# An Antibody Fv on the Aromatic Face of a Cold Shock Protein

The surface that this antibody Fv covers on the bacterial major cold shock protein has two parts: a sheet of strands with exposed aromatic side chains, and a neighbouring loop tipped with lysine and arginine.

Target sequence: MVQGTVKWFNTDKGFGFISQENGADVFAHFSEIKSNGFKSLEDGQKVQFDVEQGKRGLQAVNIIKIS

Starting Fv: VH: EVQLVESGGGLVQPGGSLRLSCAASGFTFSLSYMNWVRQAPGKGLEWVGEITTNIVGATTHYAESVKGRFTISRDDSKNSLYLQMNSLKTEDTAVYYCARLRVWDPALYLGKITFIPWGQGTTVTVSS VL: DIVMTQTPLSLSVTPGQPASISCKSSQSLLDEYGFIDLNWVLQKPGQSPQRLIYEASNRLSGVPDRFSGSGSGTDFTLKISRVEAEDVGVYYCMQDYDLITFGQGTKLEIK

Backbone model:
Amino acid sequence: MVQGTVKWFNTDKGFGFISQENGADVFAHFSEIKSNGFKSLEDGQKVQFDVEQGKRGLQAVNIIKIS
Amino acid sequence: EVQLVESGGGLVQPGGSLRLSCAASGFTFSLSYMNWVRQAPGKGLEWVGEITTNIVGATTHYAESVKGRFTISRDDSKNSLYLQMNSLKTEDTAVYYCARLRVWDPALYLGKITFIPWGQGTTVTVSS
Amino acid sequence: DIVMTQTPLSLSVTPGQPASISCKSSQSLLDEYGFIDLNWVLQKPGQSPQRLIYEASNRLSGVPDRFSGSGSGTDFTLKISRVEAEDVGVYYCMQDYDLITFGQGTKLEIK
Repeated sequence: MVQGTVKWFNTDKGFGFISQENGADVFAHFSEIKSNGFKSLEDGQKVQFDVEQGKRGLQAVNIIKIS
Repeated sequence: EVQLVESGGGLVQPGGSLRLSCAASGFTFSLSYMNWVRQAPGKGLEWVGEITTNIVGATTHYAESVKGRFTISRDDSKNSLYLQMNSLKTEDTAVYYCARLRVWDPALYLGKITFIPWGQGTTVTVSS
Repeated sequence: DIVMTQTPLSLSVTPGQPASISCKSSQSLLDEYGFIDLNWVLQKPGQSPQRLIYEASNRLSGVPDRFSGSGSGTDFTLKISRVEAEDVGVYYCMQDYDLITFGQGTKLEIK
């Protein structure tokens, strides 16, 4: 798993992007958020995730909020 | 400025080989999936294949018509995409474009991308 | 492979009049994240192709608002509310749901 910071997340559309310290911004969809509650992210939130190949580019999976 | 420039086209006999190159600038090439698309004279656009990023192993996918004969590769240190074409057939005669067809970029969704590049194309003629 | 079928294959339009192009896919283009993986591409005479519409209905920044895309599932439409001379060329729908395939193209001409 790697760490990143939520760049922005559109709650109405359910997607956004996570920035990494040494790398690319990666796509984040709400369905990949590991949460028992409401699946959303906030701008500036710290997260852990795995990077995978998506149909359109790099994407985050298994997203865990850490702050 | 965002640019894609193809080169390496030419005249080749059936059964021959040719290597096309595409130089990229003005976007983060190493994070982009890249594609080859061709257009036979007087015909429509035909997808040839795609390469993913080195981060995910630079996996490739091909149209059935070229599978086993064409190989896509990339060199991120040179911002370059390649198409190795072997066992060429007359039906491979076309203008070949490199293109960034899949864009997952936050700038797109903020309305900051006005142009998603295709190259100008390079012509491959397979004729005896 | 997902087959993309465009109709009509050719249009001749008086300047200022509307135009409409249909694209049908052999299967749904709604992906697992709820995006519609349908794009519209224009190739003007003597030029390389260029993207107009992504995700079925989103105009690329700088594309005139007389262009609008619509549809979901398998049926998609590109509309031009008032055709101008600069709009001539060949219009392709393109799916990026599973690999990539193009429609046959629709040639738009001014009469």

All structures and outcomes here are computational predictions, and none comes from an experiment. Binder residues carry HC or LC, for heavy or light chain, and residues without a prefix belong to the target. Numbering runs sequentially along each chain and follows no antibody scheme.

The target's aromatic face consists of W8, F15, F17, F27 and H29. Its basic loop runs from G54 through K55 and R56 to G57, flanked by Q53 and L58. Each mutant is made from the current lead, at first the starting Fv, and compared with it.

## HC CDR3 over the sheet

The first swap, HC L110->Q, replaces a leucine that only grazes W8. Taken alone, this variant may well bind as tightly as the current lead, by prediction. Glutamine makes equally marginal contact, which probably explains why polarity matters little here. The swap is not kept.

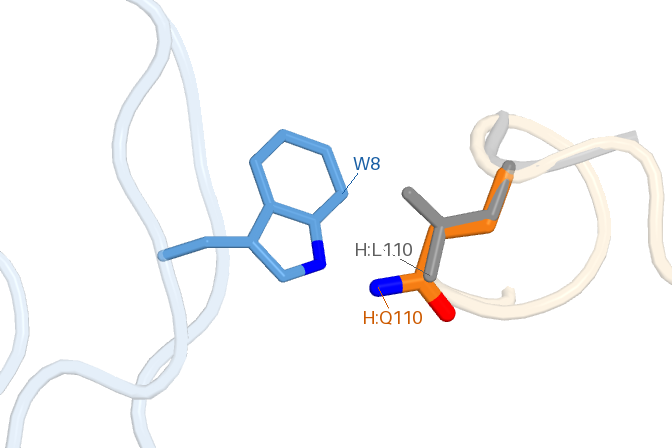
HC L110->Q beside W8, with the old side chain gray, the new one orange and the target residue blue. Throughout, dashed lines are the polar contacts of just the one model drawn; the description keeps to bonds found in a majority of the models.

HC W104->Q + HC D105->K + LC D37->Y changes a tryptophan lying against F27, R56, G57 and Q59, an aspartate brushing F17, and an LC CDR1 aspartate salt-bridged to R56. The binder with these swaps is expected to bind far less avidly than the current lead, which stays. No reliable bound arrangement emerges. Removing a large ring and two negative charges near a basic loop is a plausible cause, though the effects cannot be separated.

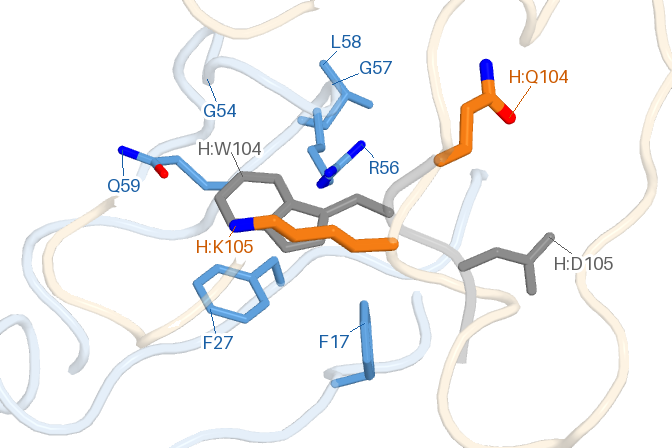
HC W104->Q + HC D105->K among F17, F27, R56, G57 and Q59.

## The basic loop and the neighbouring rings

In HC Y33->H + HC R102->D + LC Y97->Q, the HC CDR1 tyrosine lies along Q53, K55, R56 and G57 and hydrogen-bonds to the backbone of G54 and G57. The arginine bonds to the K55 backbone and rests on R56, while the LC tyrosine skims K55. All told, the variant is predicted to bind about as well as the current lead, and is not adopted. HC H33 hydrogen-bonds to Q53 and HC D102 still meets R56, so new contacts may offset the lost backbone bonds.

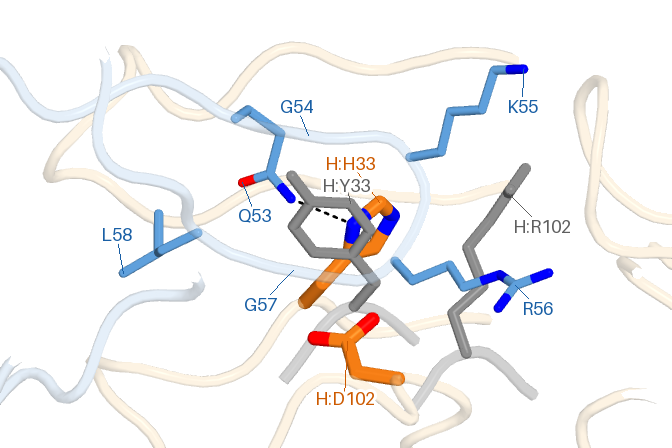
HC Y33->H + HC R102->D along the target segment from Q53 to L58.

HC Y33->R + HC T59->G + LC F35->W alters the same HC tyrosine, a threonine with no lasting target contact, and a phenylalanine set against F15 and F27. Were the binder to take on these swaps, the predicted result would be weaker binding, so they are dropped. The complex is too uncertain for contacts to be read. Arginine may be repelled by the basic loop, or tryptophan may crowd the target's rings.

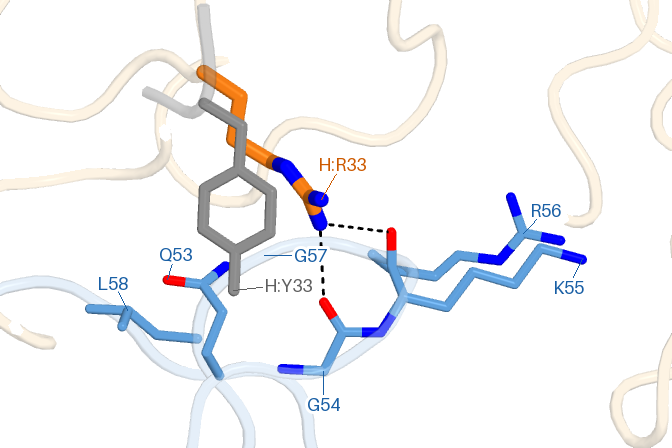
HC Y33->R beside Q53, K55, R56 and G57.

HC Y33->W + HC Y109->K + LC D37->Y again changes the tyrosine along the loop and the aspartate paired with R56. It also replaces HC Y109, which covers W8, F15 and F17 and hydrogen-bonds to R56. Here the computed call is that binding is down, and the current lead stands. The mutant cannot be placed on the target with confidence. Trading a ring for lysine while removing an acid probably suits neither part of the site.

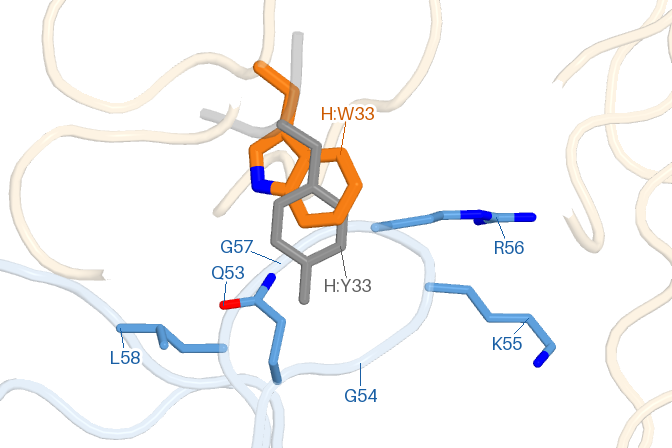
HC Y33->W next to target residues Q53 through L58.

HC T53->F + HC W104->L + HC Y109->F replaces a threonine just reaching L58, the tryptophan between F27 and the loop, and the tyrosine over W8, F15 and F17. Taken as a set, the swaps may well leave predicted binding as tight as the current lead's, and they are not retained. HC F53 meets G57 and L58, HC L104 touches F17, F27, R56 and G57, and HC F109 keeps its aromatic partners. R56 loses its bonds to HC Y109 and LC E55, but hydrophobic coverage may compensate.

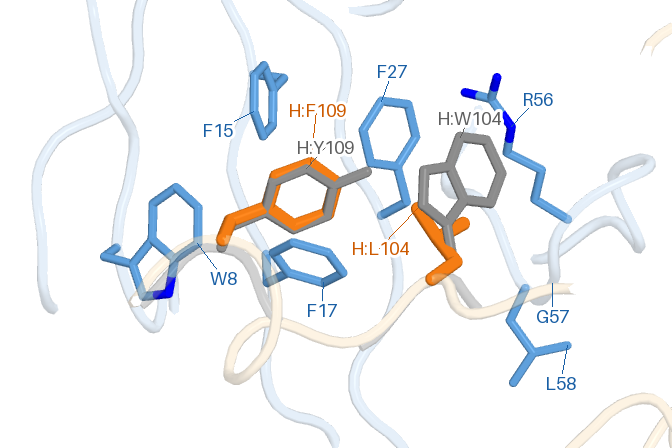
HC W104->L + HC Y109->F against W8, F15, F17, F27 and R56.

HC Y33->F + HC R102->K + HC P106->A changes two side chains bonded to the loop's backbone, along with a proline seated on W8, F17 and D25. This binder should, as modelled, bind about as avidly as the current lead, which remains in place. HC F33 lies along the loop without hydrogen bonds, HC K102 preserves the bond to K55, and HC A106 touches K7, W8 and F17. The replacements seem to do enough of the original work.

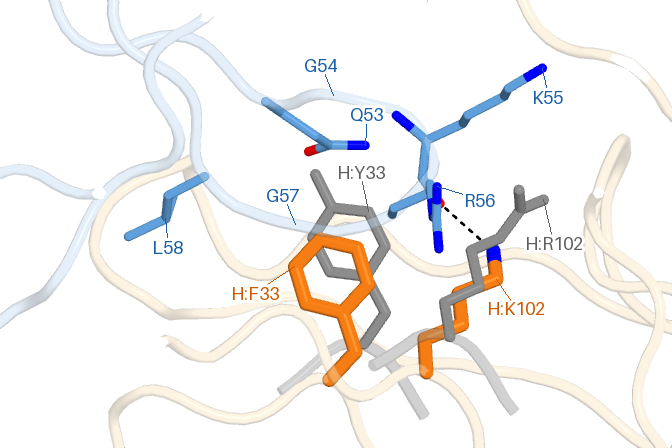
HC Y33->F + HC R102->K with Q53, G54, K55, R56 and G57.

HC Y33->V changes only the tyrosine that lines the loop and bonds to G54 and G57. All told, the variant is computed to bind much as the current lead does, and is not carried forward. Valine makes just a glancing contact with Q53. The contacts do not explain this tolerance, but it suggests that a well-connected residue can contribute little net stability.

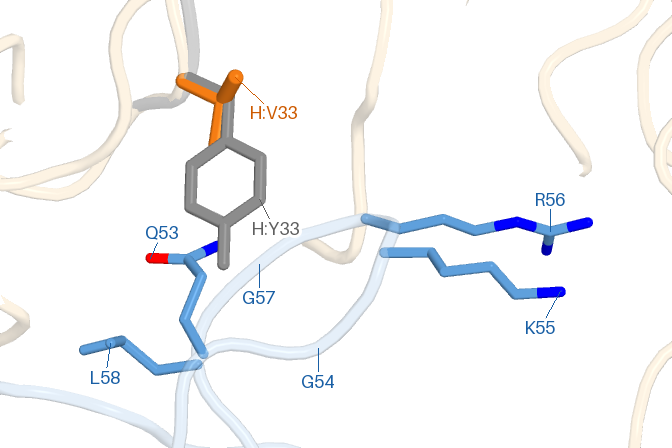
HC Y33->V facing the stretch from Q53 to L58.

## The two ends of the aromatic face

HC P106->S + HC L110->Q + LC Y33->F involves the proline on W8, F17 and D25 and the leucine grazing W8. Across the face, the LC tyrosine rests on F27 and H29, with a backbone hydrogen bond to H29. Were the binder to take on all three, the result would be a predicted improvement in binding, and this mutant becomes the current lead.

HC S106 hydrogen-bonds to W8 and touches F17, HC Q110 settles against W8, and LC F33 meets Q59 as well as F27 and H29. A closer fit at either end could be responsible. The glutamine made no evident difference alone, and neither other swap is isolated.

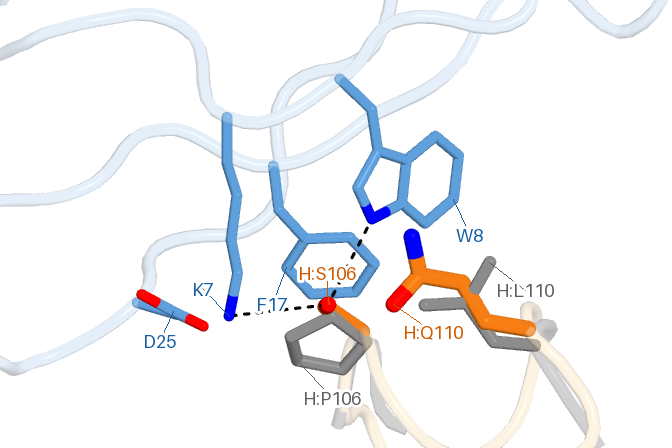
HC P106->S + HC L110->Q around K7, W8, F17 and D25.

HC S106->V + HC Q110->L + LC F33->S revisits those positions, two touching W8 and one spanning F27, H29 and Q59. The call for this mutant is that predicted binding is sharply down, and it is discarded. No dependable pose is found. Since leucine at HC 110 was tolerated before, suspicion falls on the missing LC ring or the branched valine beside W8.

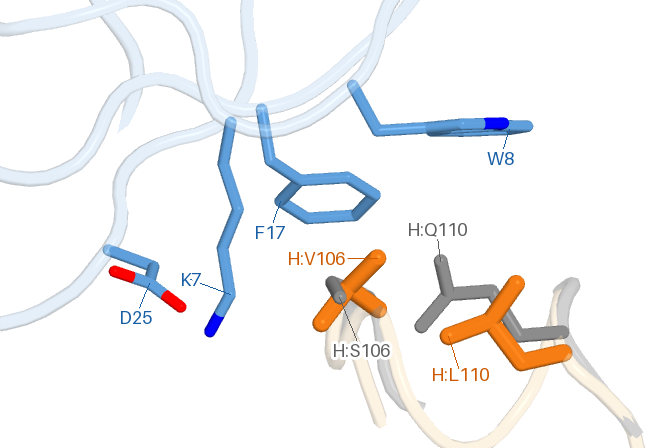
HC S106->V + HC Q110->L near K7, W8, F17 and D25.

## The charges around K55 and R56

LC D37->S + LC E55->Q + LC Y97->F alters an aspartate now paired with both K55 and R56, a glutamate paired with R56, and a tyrosine skimming K55. Taken together, the swaps may well give a binder that holds less tightly than the current lead, by prediction, and they are left behind. The salt bridges from both positions vanish, while LC F97 stays marginal. Lost charge pairing is the likeliest explanation.

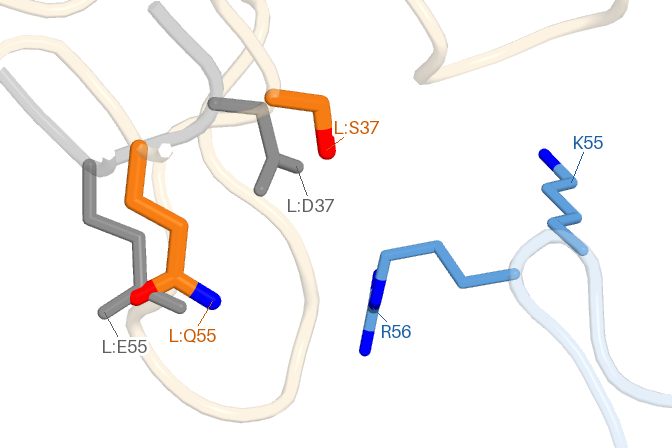
LC D37->S + LC E55->Q opposite K55 and R56.

## HC CDR3 and HC CDR2 at the rim

HC V103->I + HC S106->P + HC F115->R changes two residues without steady target contacts and the serine bonded to W8. The resulting binder is expected to bind more avidly than the current lead, and takes its place. The restored proline fits against K7, W8, F17 and D25, HC I103 brushes R56, and HC R115 makes no lasting contact. HC W104 also gains F17 and K55. The swaps may seat HC CDR3 better, although none can be credited individually.

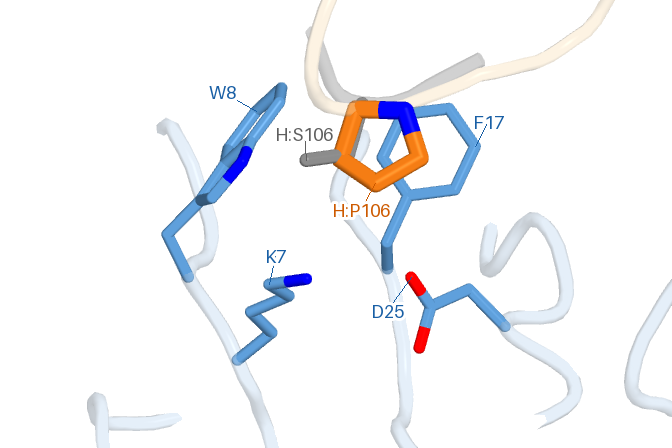
HC S106->P with K7, W8, F17 and D25.

HC G57->S adds a side chain to an HC CDR2 glycine that has no stable contact with the target. All told, the variant binds more strongly in the prediction and becomes the current lead. The serine itself scarcely reaches Q53, yet HC Y33 and HC T53 both gain hydrogen bonds to that glutamine, while LC D31 loses a salt bridge to K55. Serine is less flexible than glycine, so it may act indirectly by steadying the binder around Q53.

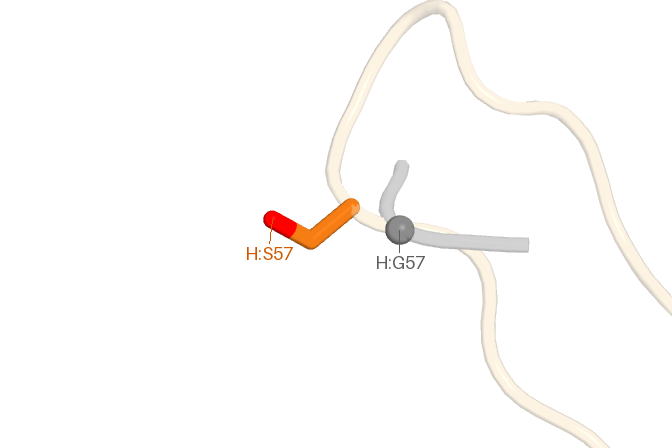
HC G57->S, with no target residue near enough to be drawn.

## LC CDR1 and HC CDR3 across the sheet

LC F33->Y returns a hydroxyl to the ring lying against F27, H29, K55 and Q59. Were the binder to take it on, essentially no change in binding would be expected, so phenylalanine stays. Tyrosine keeps the first three contacts and hydrogen-bonds to Q59. The shared ring appears to matter more than the hydroxyl.

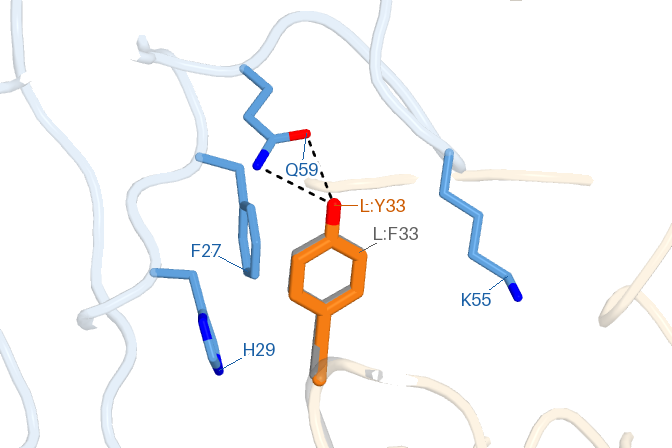
LC F33->Y among F27, H29, K55 and Q59.

LC I36->E replaces an isoleucine at the fringe of R56. Here the call is that modelled binding is flat, and the swap is not kept. Glutamate finds no steady partner, and LC F35 loses touch with R56. An added acid probably needs to reach a basic group to help.

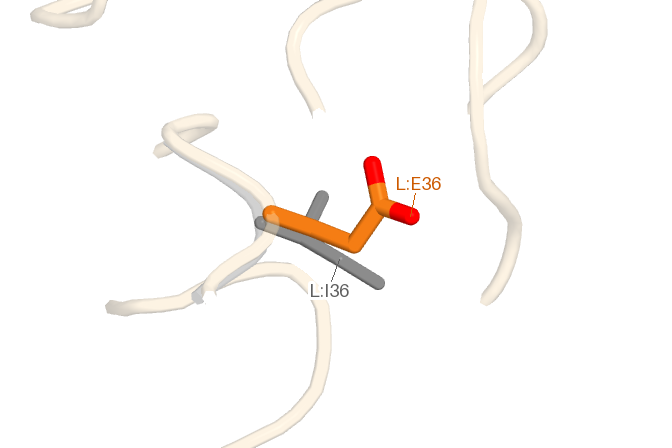
LC I36->E, with no target residue within drawing range.

HC I103->W + HC P106->K + LC F35->L changes the isoleucine brushing R56, the proline on K7, W8, F17 and D25, and the phenylalanine against F15, F27 and R56. Taken as a whole, the variant is predicted to bind far less tightly than the current lead, which is retained. HC K106 contacts only K7, bringing two positive charges together. LC L35 keeps only F15, and HC W103 has no steady partner. Repulsion and poorer coverage of the aromatic face probably both contribute.

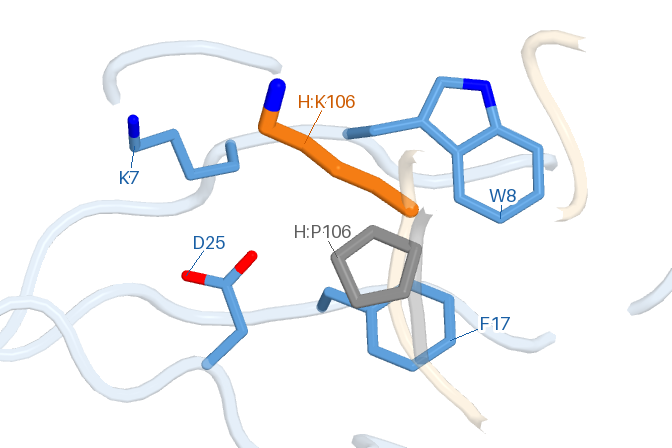
HC P106->K beside K7, W8, F17 and D25.

HC Y109->D replaces the ring covering W8, F15 and F17. The binder with this swap should bind less avidly than the current lead, according to the prediction, and is set aside. Aspartate touches only W8. A short, charged side chain seems a poor cover for the two phenylalanines, even with a basic loop nearby.

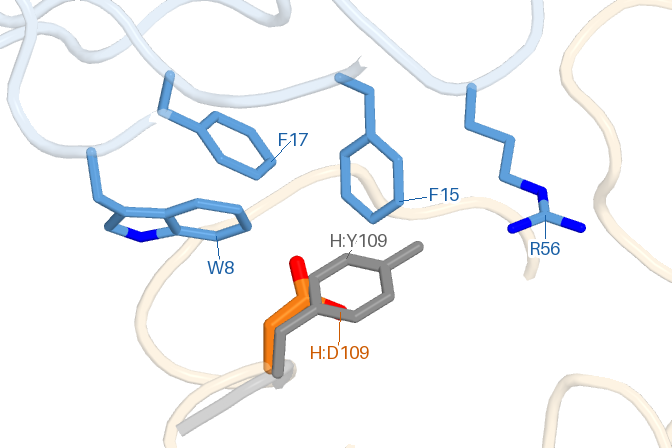
HC Y109->D with W8, F15, F17 and R56.

## The whole interface

The best design is the lead established by HC G57->S. It differs from the starting Fv by HC G57->S + HC V103->I + HC L110->Q + HC F115->R + LC Y33->F. Its predicted binding is far better than the start's, and its interface is modelled with confidence.

Final Fv: VH: EVQLVESGGGLVQPGGSLRLSCAASGFTFSLSYMNWVRQAPGKGLEWVGEITTNIVSATTHYAESVKGRFTISRDDSKNSLYLQMNSLKTEDTAVYYCARLRIWDPALYQGKITRIPWGQGTTVTVSS VL: DIVMTQTPLSLSVTPGQPASISCKSSQSLLDEFGFIDLNWVLQKPGQSPQRLIYEASNRLSGVPDRFSGSGSGTDFTLKISRVEAEDVGVYYCMQDYDLITFGQGTKLEIK

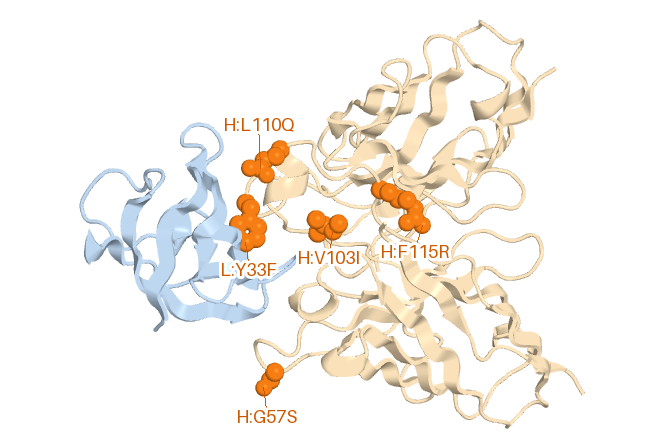
The final complex, with the target pale blue, the binder pale orange and the side chains that differ from the start as orange spheres.

Over the aromatic face, the predictions favor hydrophobic cover: tyrosine or phenylalanine at HC 109 and LC 33, phenylalanine at LC 35, and tryptophan at HC 104, where leucine is tolerated in one combination. HC 106 suits a compact residue such as proline, serine or alanine.

Around the basic loop, they favor acids placed to pair with K55 and R56, as LC D37 and LC E55 are, joined in the final design by LC D96. They also favor serine at HC 57, which appears to support its neighbours' hydrogen bonds to Q53. HC 33 is more permissive than its contacts suggest, although arginine and tryptophan there occur only in mutants predicted to bind more weakly.

The clearest thing to avoid is aspartate in place of the ring at HC 109. With the caution due to combined swaps, the predictions also argue against lysine facing K7, a polar replacement for HC W104, shrinking the LC CDR1 rings, and neutralizing the acids that meet R56.